# Shaping a nanobody against an HPt domain

The target, an HPt domain-containing protein from Rhodospirillales: MPQPPPSPSEPPPANATPCDREILDMEPMLRNFGGPGPTVTMLYALFLENADELSRVLNERLALGDLDGVRLAAHSAAGAARTAGAGRVADLFGSVEEAALRGDAAVMRRDAAALDRALADVKILIARI

The starting binder, a nanobody: EVQLVESGGGLVQAGGSLRLFCAASGFSVSSFTMAWLRQAPGKRREWVALINRGGQTSYADSVKDRFTISRDNAKNTVSLQMNSLKPEDTAIYFCARMQYLLFDLWGQGTQVTVSS

Co-folded model of the target and the binder:
Amino acid sequence: MPQPPPSPSEPPPANATPCDREILDMEPMLRNFGGPGPTVTMLYALFLENADELSRVLNERLALGDLDGVRLAAHSAAGAARTAGAGRVADLFGSVEEAALRGDAAVMRRDAAALDRALADVKILIARI
Amino acid sequence: EVQLVESGGGLVQAGGSLRLFCAASGFSVSSFTMAWLRQAPGKRREWVALINRGGQTSYADSVKDRFTISRDNAKNTVSLQMNSLKPEDTAIYFCARMQYLLFDLWGQGTQVTVSS
């Protein structure tokens, strides 16, 4: 028998798996372009290419000690990720931007290193549509 | 202040050609990814072609090898050369600027009608 949707009065289990929407919330993109199709596919491909390139640029600037370069790349990528609905990726880029502003090299390195996995999770969800 | 204005649309026979133009004001076309999209009657708006800041181009499968997007930085224009036109290319064609995966600036569109 199919299960009914949970009622609004029932909280989710405390140990529920991470929300796919935190990784990638597709609703605004799908609403803006009338559902899945070639345009949405092209836009997500552009996002992934741009985010990969900005992550590469960010790591190059970090290795050179160019904090303004790190900040600019992270700022651009955070904006693109937020618009794409990739909240976790956007948070990492935002954290790197803030760390670059205050010169916090440890946070910059930690969160820049986390970007590859976060982007891979987005790629997995994009592949399901 | 910022705007895009398309021109060059019209009625053309199948197999014919048209060239669309998009004039930008208030910003440089070389600073953004620029695109052409189209919307046929009763259909969703779909992308047709784009040109990124580095001049690399990309096309929808339905128009590949028939359409060419180009950019003239000195005239601050983007154009779309459309060859071997088919009736299914009939649509309103829009020039758009992309920022952060959004088409945040659009022209009014120009009608292309391809008769058989």
């Amino acid at each position: 028998m199919p299960q009914p949707p949970p009622s609004p009065s029932e909280p989710p289990p405390a140990n529920a798996t991470p929300c796919d929407r935190e990784i990638l919330d597709m609703e605004p993109m799908l609403r803006n372009f009338g559902g899945p199709g070639p345009t949405v596919t092209m836009l997500y491909a552009l996002f992934l290419e741009n985010a990969d390139e900005l992550s590469r640029v960010l790591n190059e600037r970090l290795a050179l000690g160019d904090l303004d370069g790190v900040r600019l790349a992270a700022h651009s990528a955070a904006g693109a990720a937020r618009t794409a609905g990739a909240g976790r990726v956007a948070d990492l880029f935002g954290s790197v931007e803030e760390a670059a502003l205050r010169g916090d090299a440890a946070v910059m390195r930690r969160d820049a290193a986390a970007l590859d996995r976060a982007l891979a999770d987005v790629k997995i969800l994009i592949a399901r549509i | 202040e910022v705007q895009l204005v398309e021109s060059g649309g019209g009625l053309v026979q199948a197999g014919g050609s048209l060239r669309l133009f998009c004039a930008a004001s208030g910003f440089s076309v070389s600073s953004f990814t620029m695109a052409w999209l189209r919307q046929a009657p009763g259909k969703r708006r779909e992308w047709v072609a784009l040109i990124n800041r580095g001049g690399q181009t990309s096309y929808a499968d339905s128009v590949k090898d028939r359409f060419t997007i180009s950019r003239d930085n000195a005239k601050n224009t983007v154009s779309l050369q459309m060859n071997s036109l088919k009736p299914e290319d009939t649509a309103i064609y829009f020039c758009a600027r992309m920022q952060y995966l959004l088409f945040d600036l659009w022209g009014q569109g120009t009608q292309v009608t391809v008769s058989s």

The site lies on the target's helices, where hydrophobic F33, M42, L43, L46 and F47 accompany small G79 and A80 and polar T39, N50, S76 and T83. Numbering is sequential along each chain, with no antibody scheme. Every complex here is modelled, so structures and binding outcomes alike are predictions rather than measurements.

## Design 1

Problem: The starting binder is our first incumbent, the design to beat. What does Y100K/F103Y in its CDR3 loop do?

Solution: It is predicted to bind worse. One ring becomes a charged chain and another gains a hydroxyl, but neither binder is placed reliably enough for contacts to explain the result.

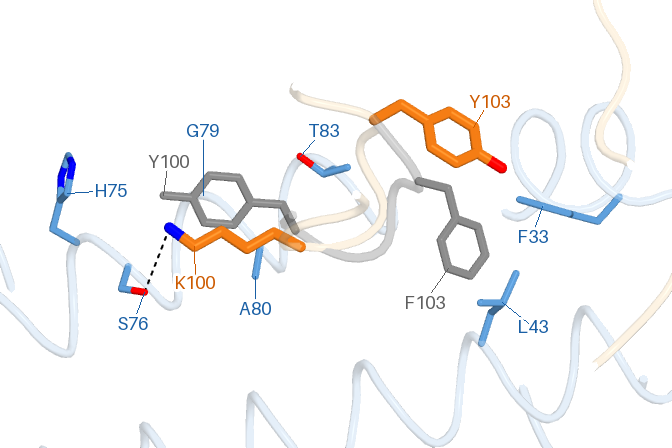
Y100K/F103Y near target F33, S76 and T83, with old side chains gray, new ones orange and target residues blue. Throughout, dashed lines are the polar contacts of just the one model drawn; only those that persist from model to model count as bonds in the text.

## Design 2

Problem: What about L101I/F103R, also in CDR3?

Solution: The pair is predicted to diminish binding. With placement still uncertain, either isoleucine's different branching or arginine's charge could be responsible.

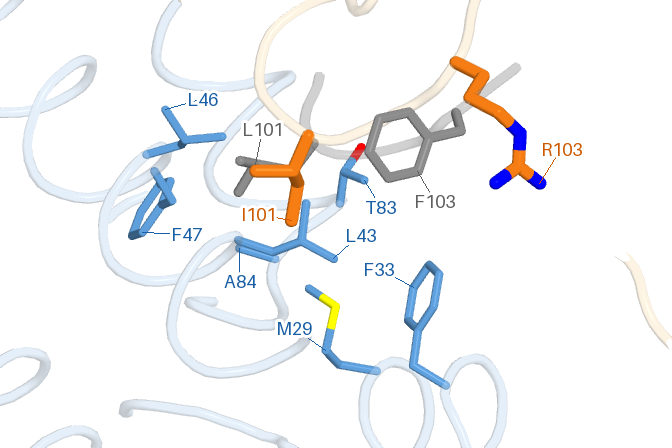
L101I/F103R near target F33, L46 and F47.

## Design 3

Problem: Does removing a positive charge from CDR2 with R53N matter?

Solution: The swap is predicted to be harmless but no help. Neither version docks convincingly, and the incumbent stays.

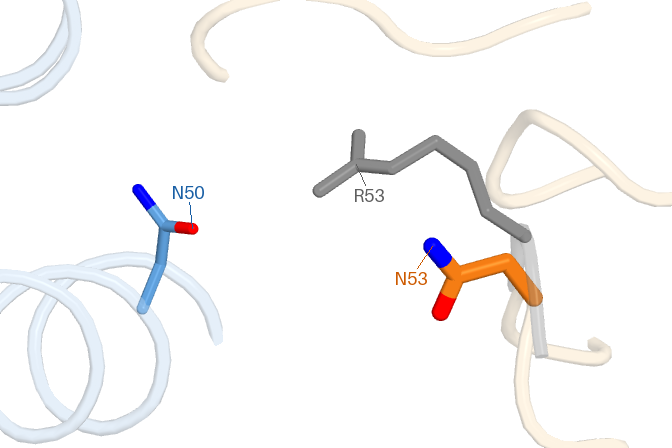
R53N near target N50.

## Design 4

Problem: L50F/Y100L/F103L adds a ring to CDR2 and removes two from CDR3. How does it fare?

Solution: It is predicted to bind worse. Hydrophobic bulk is redistributed, but there is no trustworthy arrangement to show which swap hurts.

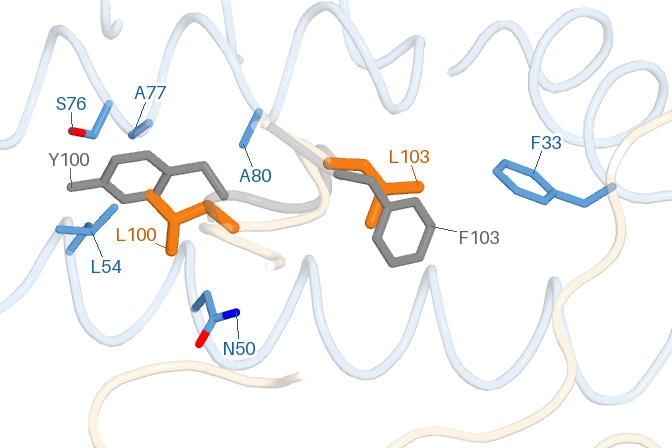
Y100L/F103L near target F33, N50 and L54, with the old binder overlaid on the new pose.

## Design 5

Problem: What happens when L101E puts an acid in CDR3?

Solution: This is predicted to be harmful. Position 101 may prefer a nonpolar side chain, though its contacts remain uncertain.

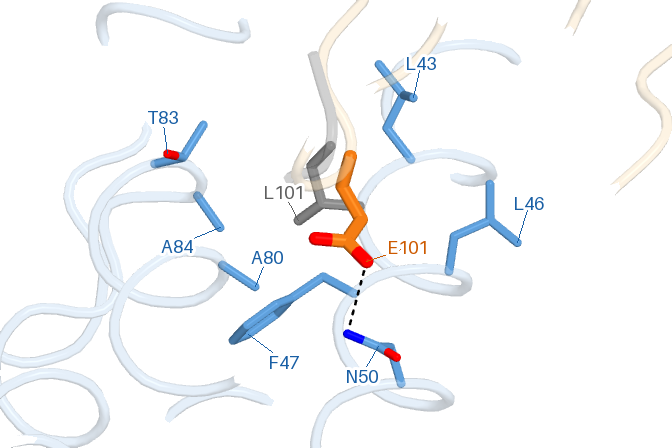
L101E near target L46, F47 and T83.

## Design 6

Problem: And Y100R/L102F, which trades a ring for a charge and adds a ring next door?

Solution: Predicted binding diminishes, again without dependable contacts to interpret. The starting binder remains the incumbent.

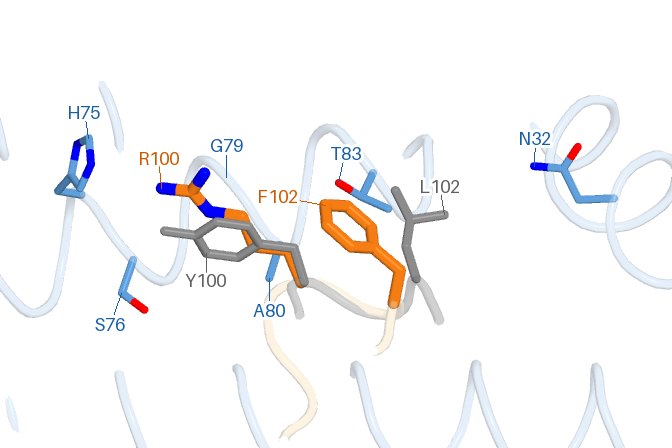
Y100R/L102F near target S76, G79 and T83.

## Design 7

Problem: S58G removes a small CDR2 side chain. What do you expect?

Solution: It is predicted to boost binding greatly and becomes the incumbent. The binder now has a well-defined placement, yet G58 only grazes target T39 and M42. Glycine may therefore act indirectly, allowing a closer approach or a backbone shape that serine disfavors.

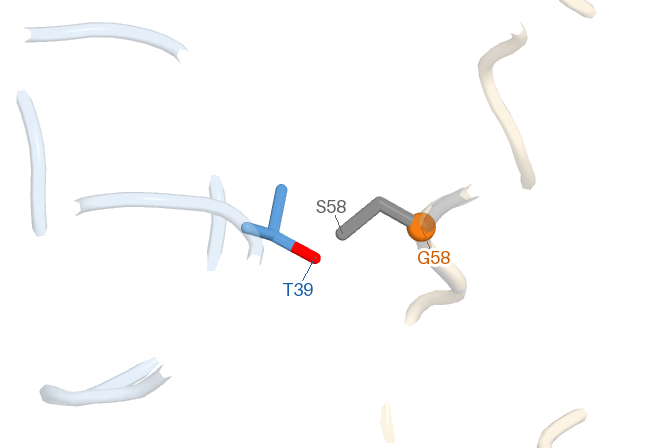
S58G near target T39, with the old binder overlaid on the new pose.

## Design 8

Problem: R53K/G58S/M98F restores that serine alongside swaps in CDR2 and CDR3. What follows?

Solution: The design is predicted to bind far worse. The binder shifts, and S58 makes no lasting contact. Position 53 switches its salt bridge from target E49 to E53, while position 98 leaves F33 and L43 for L46 and N50. Binder W47, L50 and N52 lose target F33, L43 and M42, respectively. Serine is a plausible culprit, but is not isolated here.

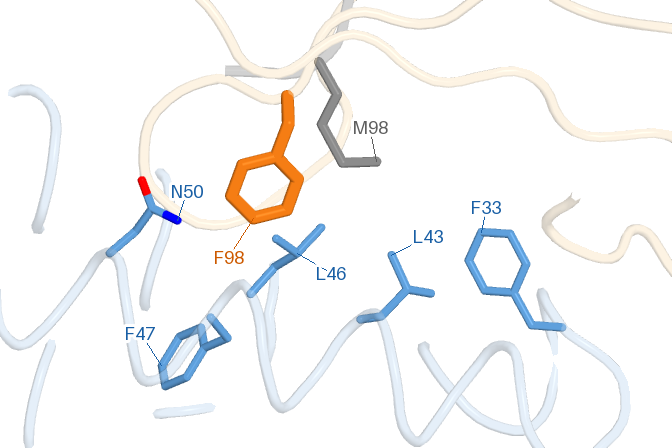
M98F near target F33, L43, L46 and N50.

## Design 9

Problem: How does a larger hydrophobic residue, L101F, compare?

Solution: It is predicted to bind worse. L101 nestles against target M29, L46, F47 and T83. Phenylalanine gives up M29 and adds L43, A80 and A84, but binder M98 loses target F33 and L43. The ring may fit at its neighbor's expense.

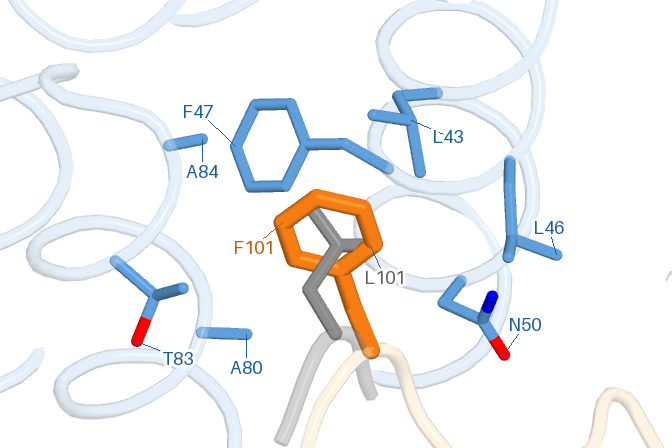
L101F near target L43, F47, A80 and T83.

## Design 10

Problem: What does Y100N/L101Y do by moving the tyrosine along one place?

Solution: It is predicted to be very harmful. Y100 lies against target N50, L54 and S76, and L101 against the largely nonpolar patch around F47. After the swaps, the binder cannot be placed reliably. Losing a broad ring at 100 or crowding the patch at 101 could each contribute.

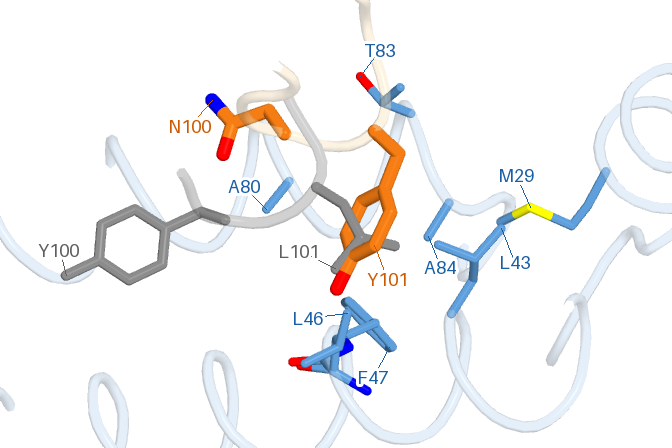
Y100N/L101Y near target M29, L46, F47 and T83.

## Design 11

Problem: What if Q56I makes CDR2 more hydrophobic?

Solution: Predicted binding diminishes sharply. Q56 only brushes target M42, whereas isoleucine packs against it, and binder L101 trades target L46 for L43. These modest changes do not explain so large a loss.

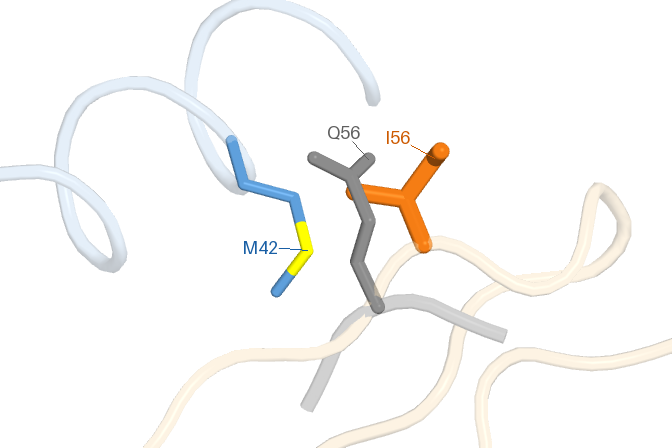
Q56I near target M42.

## Design 12

Problem: T33M/Q56Y enlarges side chains in CDR1 and CDR2. Better or worse?

Solution: It is predicted to bind far worse. Binder T33 skims target L46, while M33 rests on M42 and L43. Y56 goes beyond glutamine's light contact, packing against target T39 and M42 and hydrogen-bonding to T39. However, binder N52 loses M42, and L101 again trades L46 for L43. The added bulk may disturb existing packing.

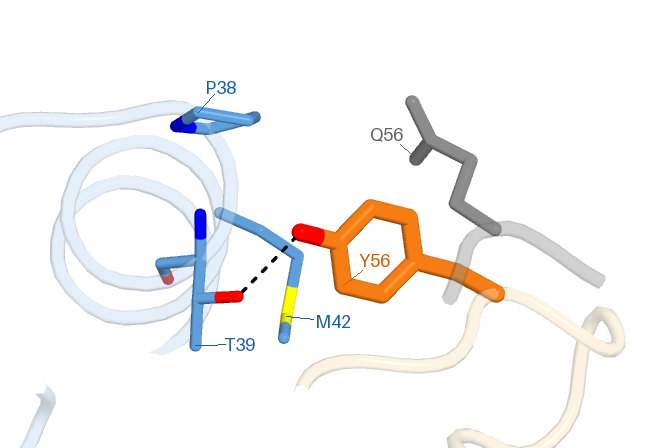
Q56Y near target P38, T39 and M42.

## Design 13

Problem: What comes of making CDR3 more polar with Q99R/L102Q?

Solution: The pair is predicted to be helpful and joins S58G in the incumbent. Q102 keeps leucine's packing on target G79 and adds a hydrogen bond to its backbone, which glycine leaves accessible. Position 99 has no persistent contact before or after. The new bond is a plausible cause, though neither swap is tested alone.

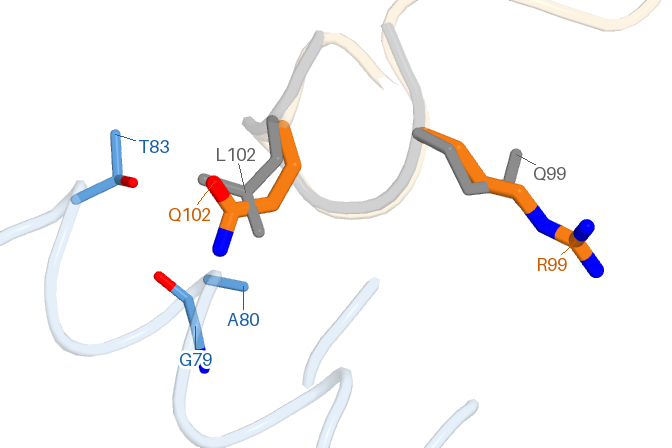
Q99R/L102Q near target G79, A80 and T83.

## Design 14

Problem: What about L101K/Q102S in the same loop?

Solution: It is predicted to diminish binding greatly, and the binder's placement becomes uncertain. The incumbent's L101 meets target L46, F47, T83 and A84, where burying a charge would probably be costly. Serine may also be too short to replace Q102's bond to G79.

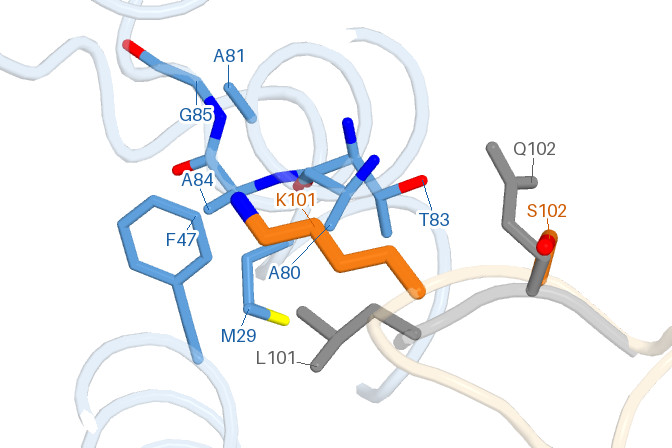
L101K/Q102S near target F47, T83 and A84, with the variant overlaid on the earlier pose.

## Design 15

Problem: L50P/Y59T/Y100P removes two rings and puts proline in CDR2 and CDR3. How does it fare?

Solution: It is predicted to be very harmful. Position 50 trades target F33 for T39, and position 100 loses L54 and S76 while gaining L46. Position 59 stays peripheral. Binder M98 also loses target F33, and R53 its salt bridge. Proline's restricted backbone may reshape both loops.

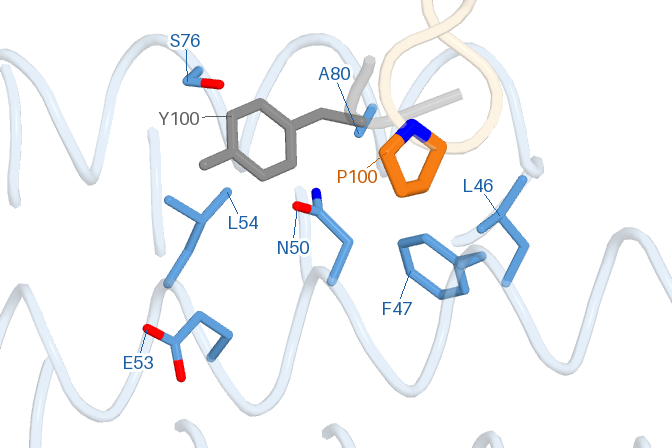
Y100P near target L46, N50, L54 and S76.

## Design 16

Problem: What does rewriting a stretch of CDR2 with N52L/R53K/G54D do?

Solution: It is predicted to bind better and becomes the incumbent. L52 packs against target M42 as asparagine does, and may suit that nonpolar partner better. R53's salt bridge to target E49 disappears, with neither K53 nor D54 in steady contact. Binder L101 gains a backbone hydrogen bond to target T83, while L50 loses M42 and M98 loses L43. No single swap can take the credit.

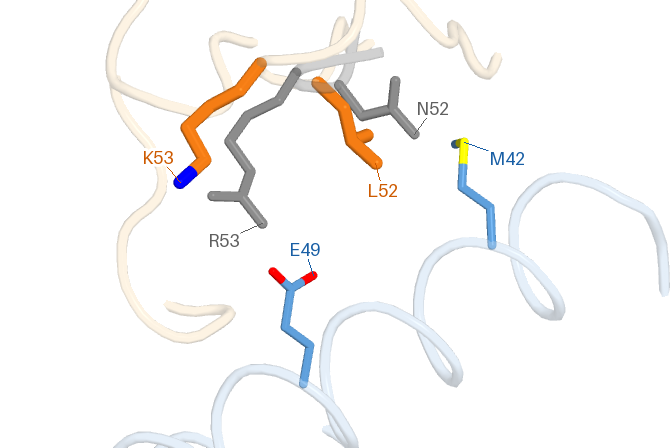
N52L/R53K near target M42 and E49.

## What this target wants

The best design carries N52L/R53K/G54D/S58G/Q99R/L102Q and is predicted to bind far better than the start, with a confidently modelled interface.

Its sequence: EVQLVESGGGLVQAGGSLRLFCAASGFSVSSFTMAWLRQAPGKRREWVALILKDGQTGYADSVKDRFTISRDNAKNTVSLQMNSLKPEDTAIYFCARMRYLQFDLWGQGTQVTVSS

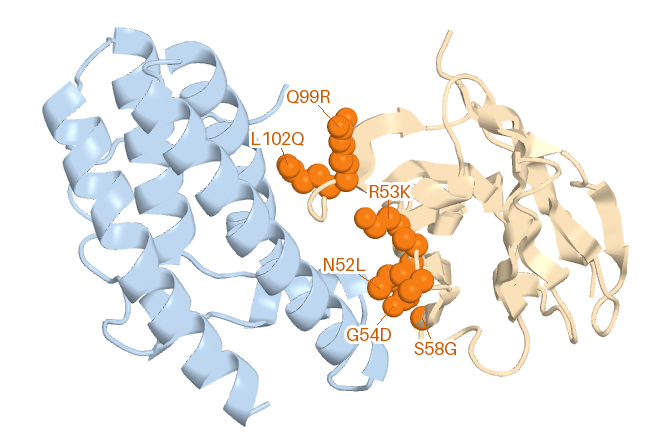
The final complex, with the target pale blue, the binder pale orange and side chains that differ from the start as orange spheres.

The predictions favor a hydrophobic core: binder framework residue W47 joins L50, M98 and F103 around target F33, while L52 meets M42. In CDR3 they favor tyrosine at 100 against target N50, L54 and S76, and leucine at 101 against L46, F47, A80 and T83. Around this core they favor glutamine at 56 beside target M42, probably glutamine at 102 beside G79, and above all glycine at 58, the only swap that helps when tried alone.

They disfavor a charge or ring at 101, a bulky hydrophobic residue at 56, and the tested combinations that replace L50, Y100 or F103. The salt bridge to target E49 appears dispensable, and extra contacts do not guarantee better predicted binding.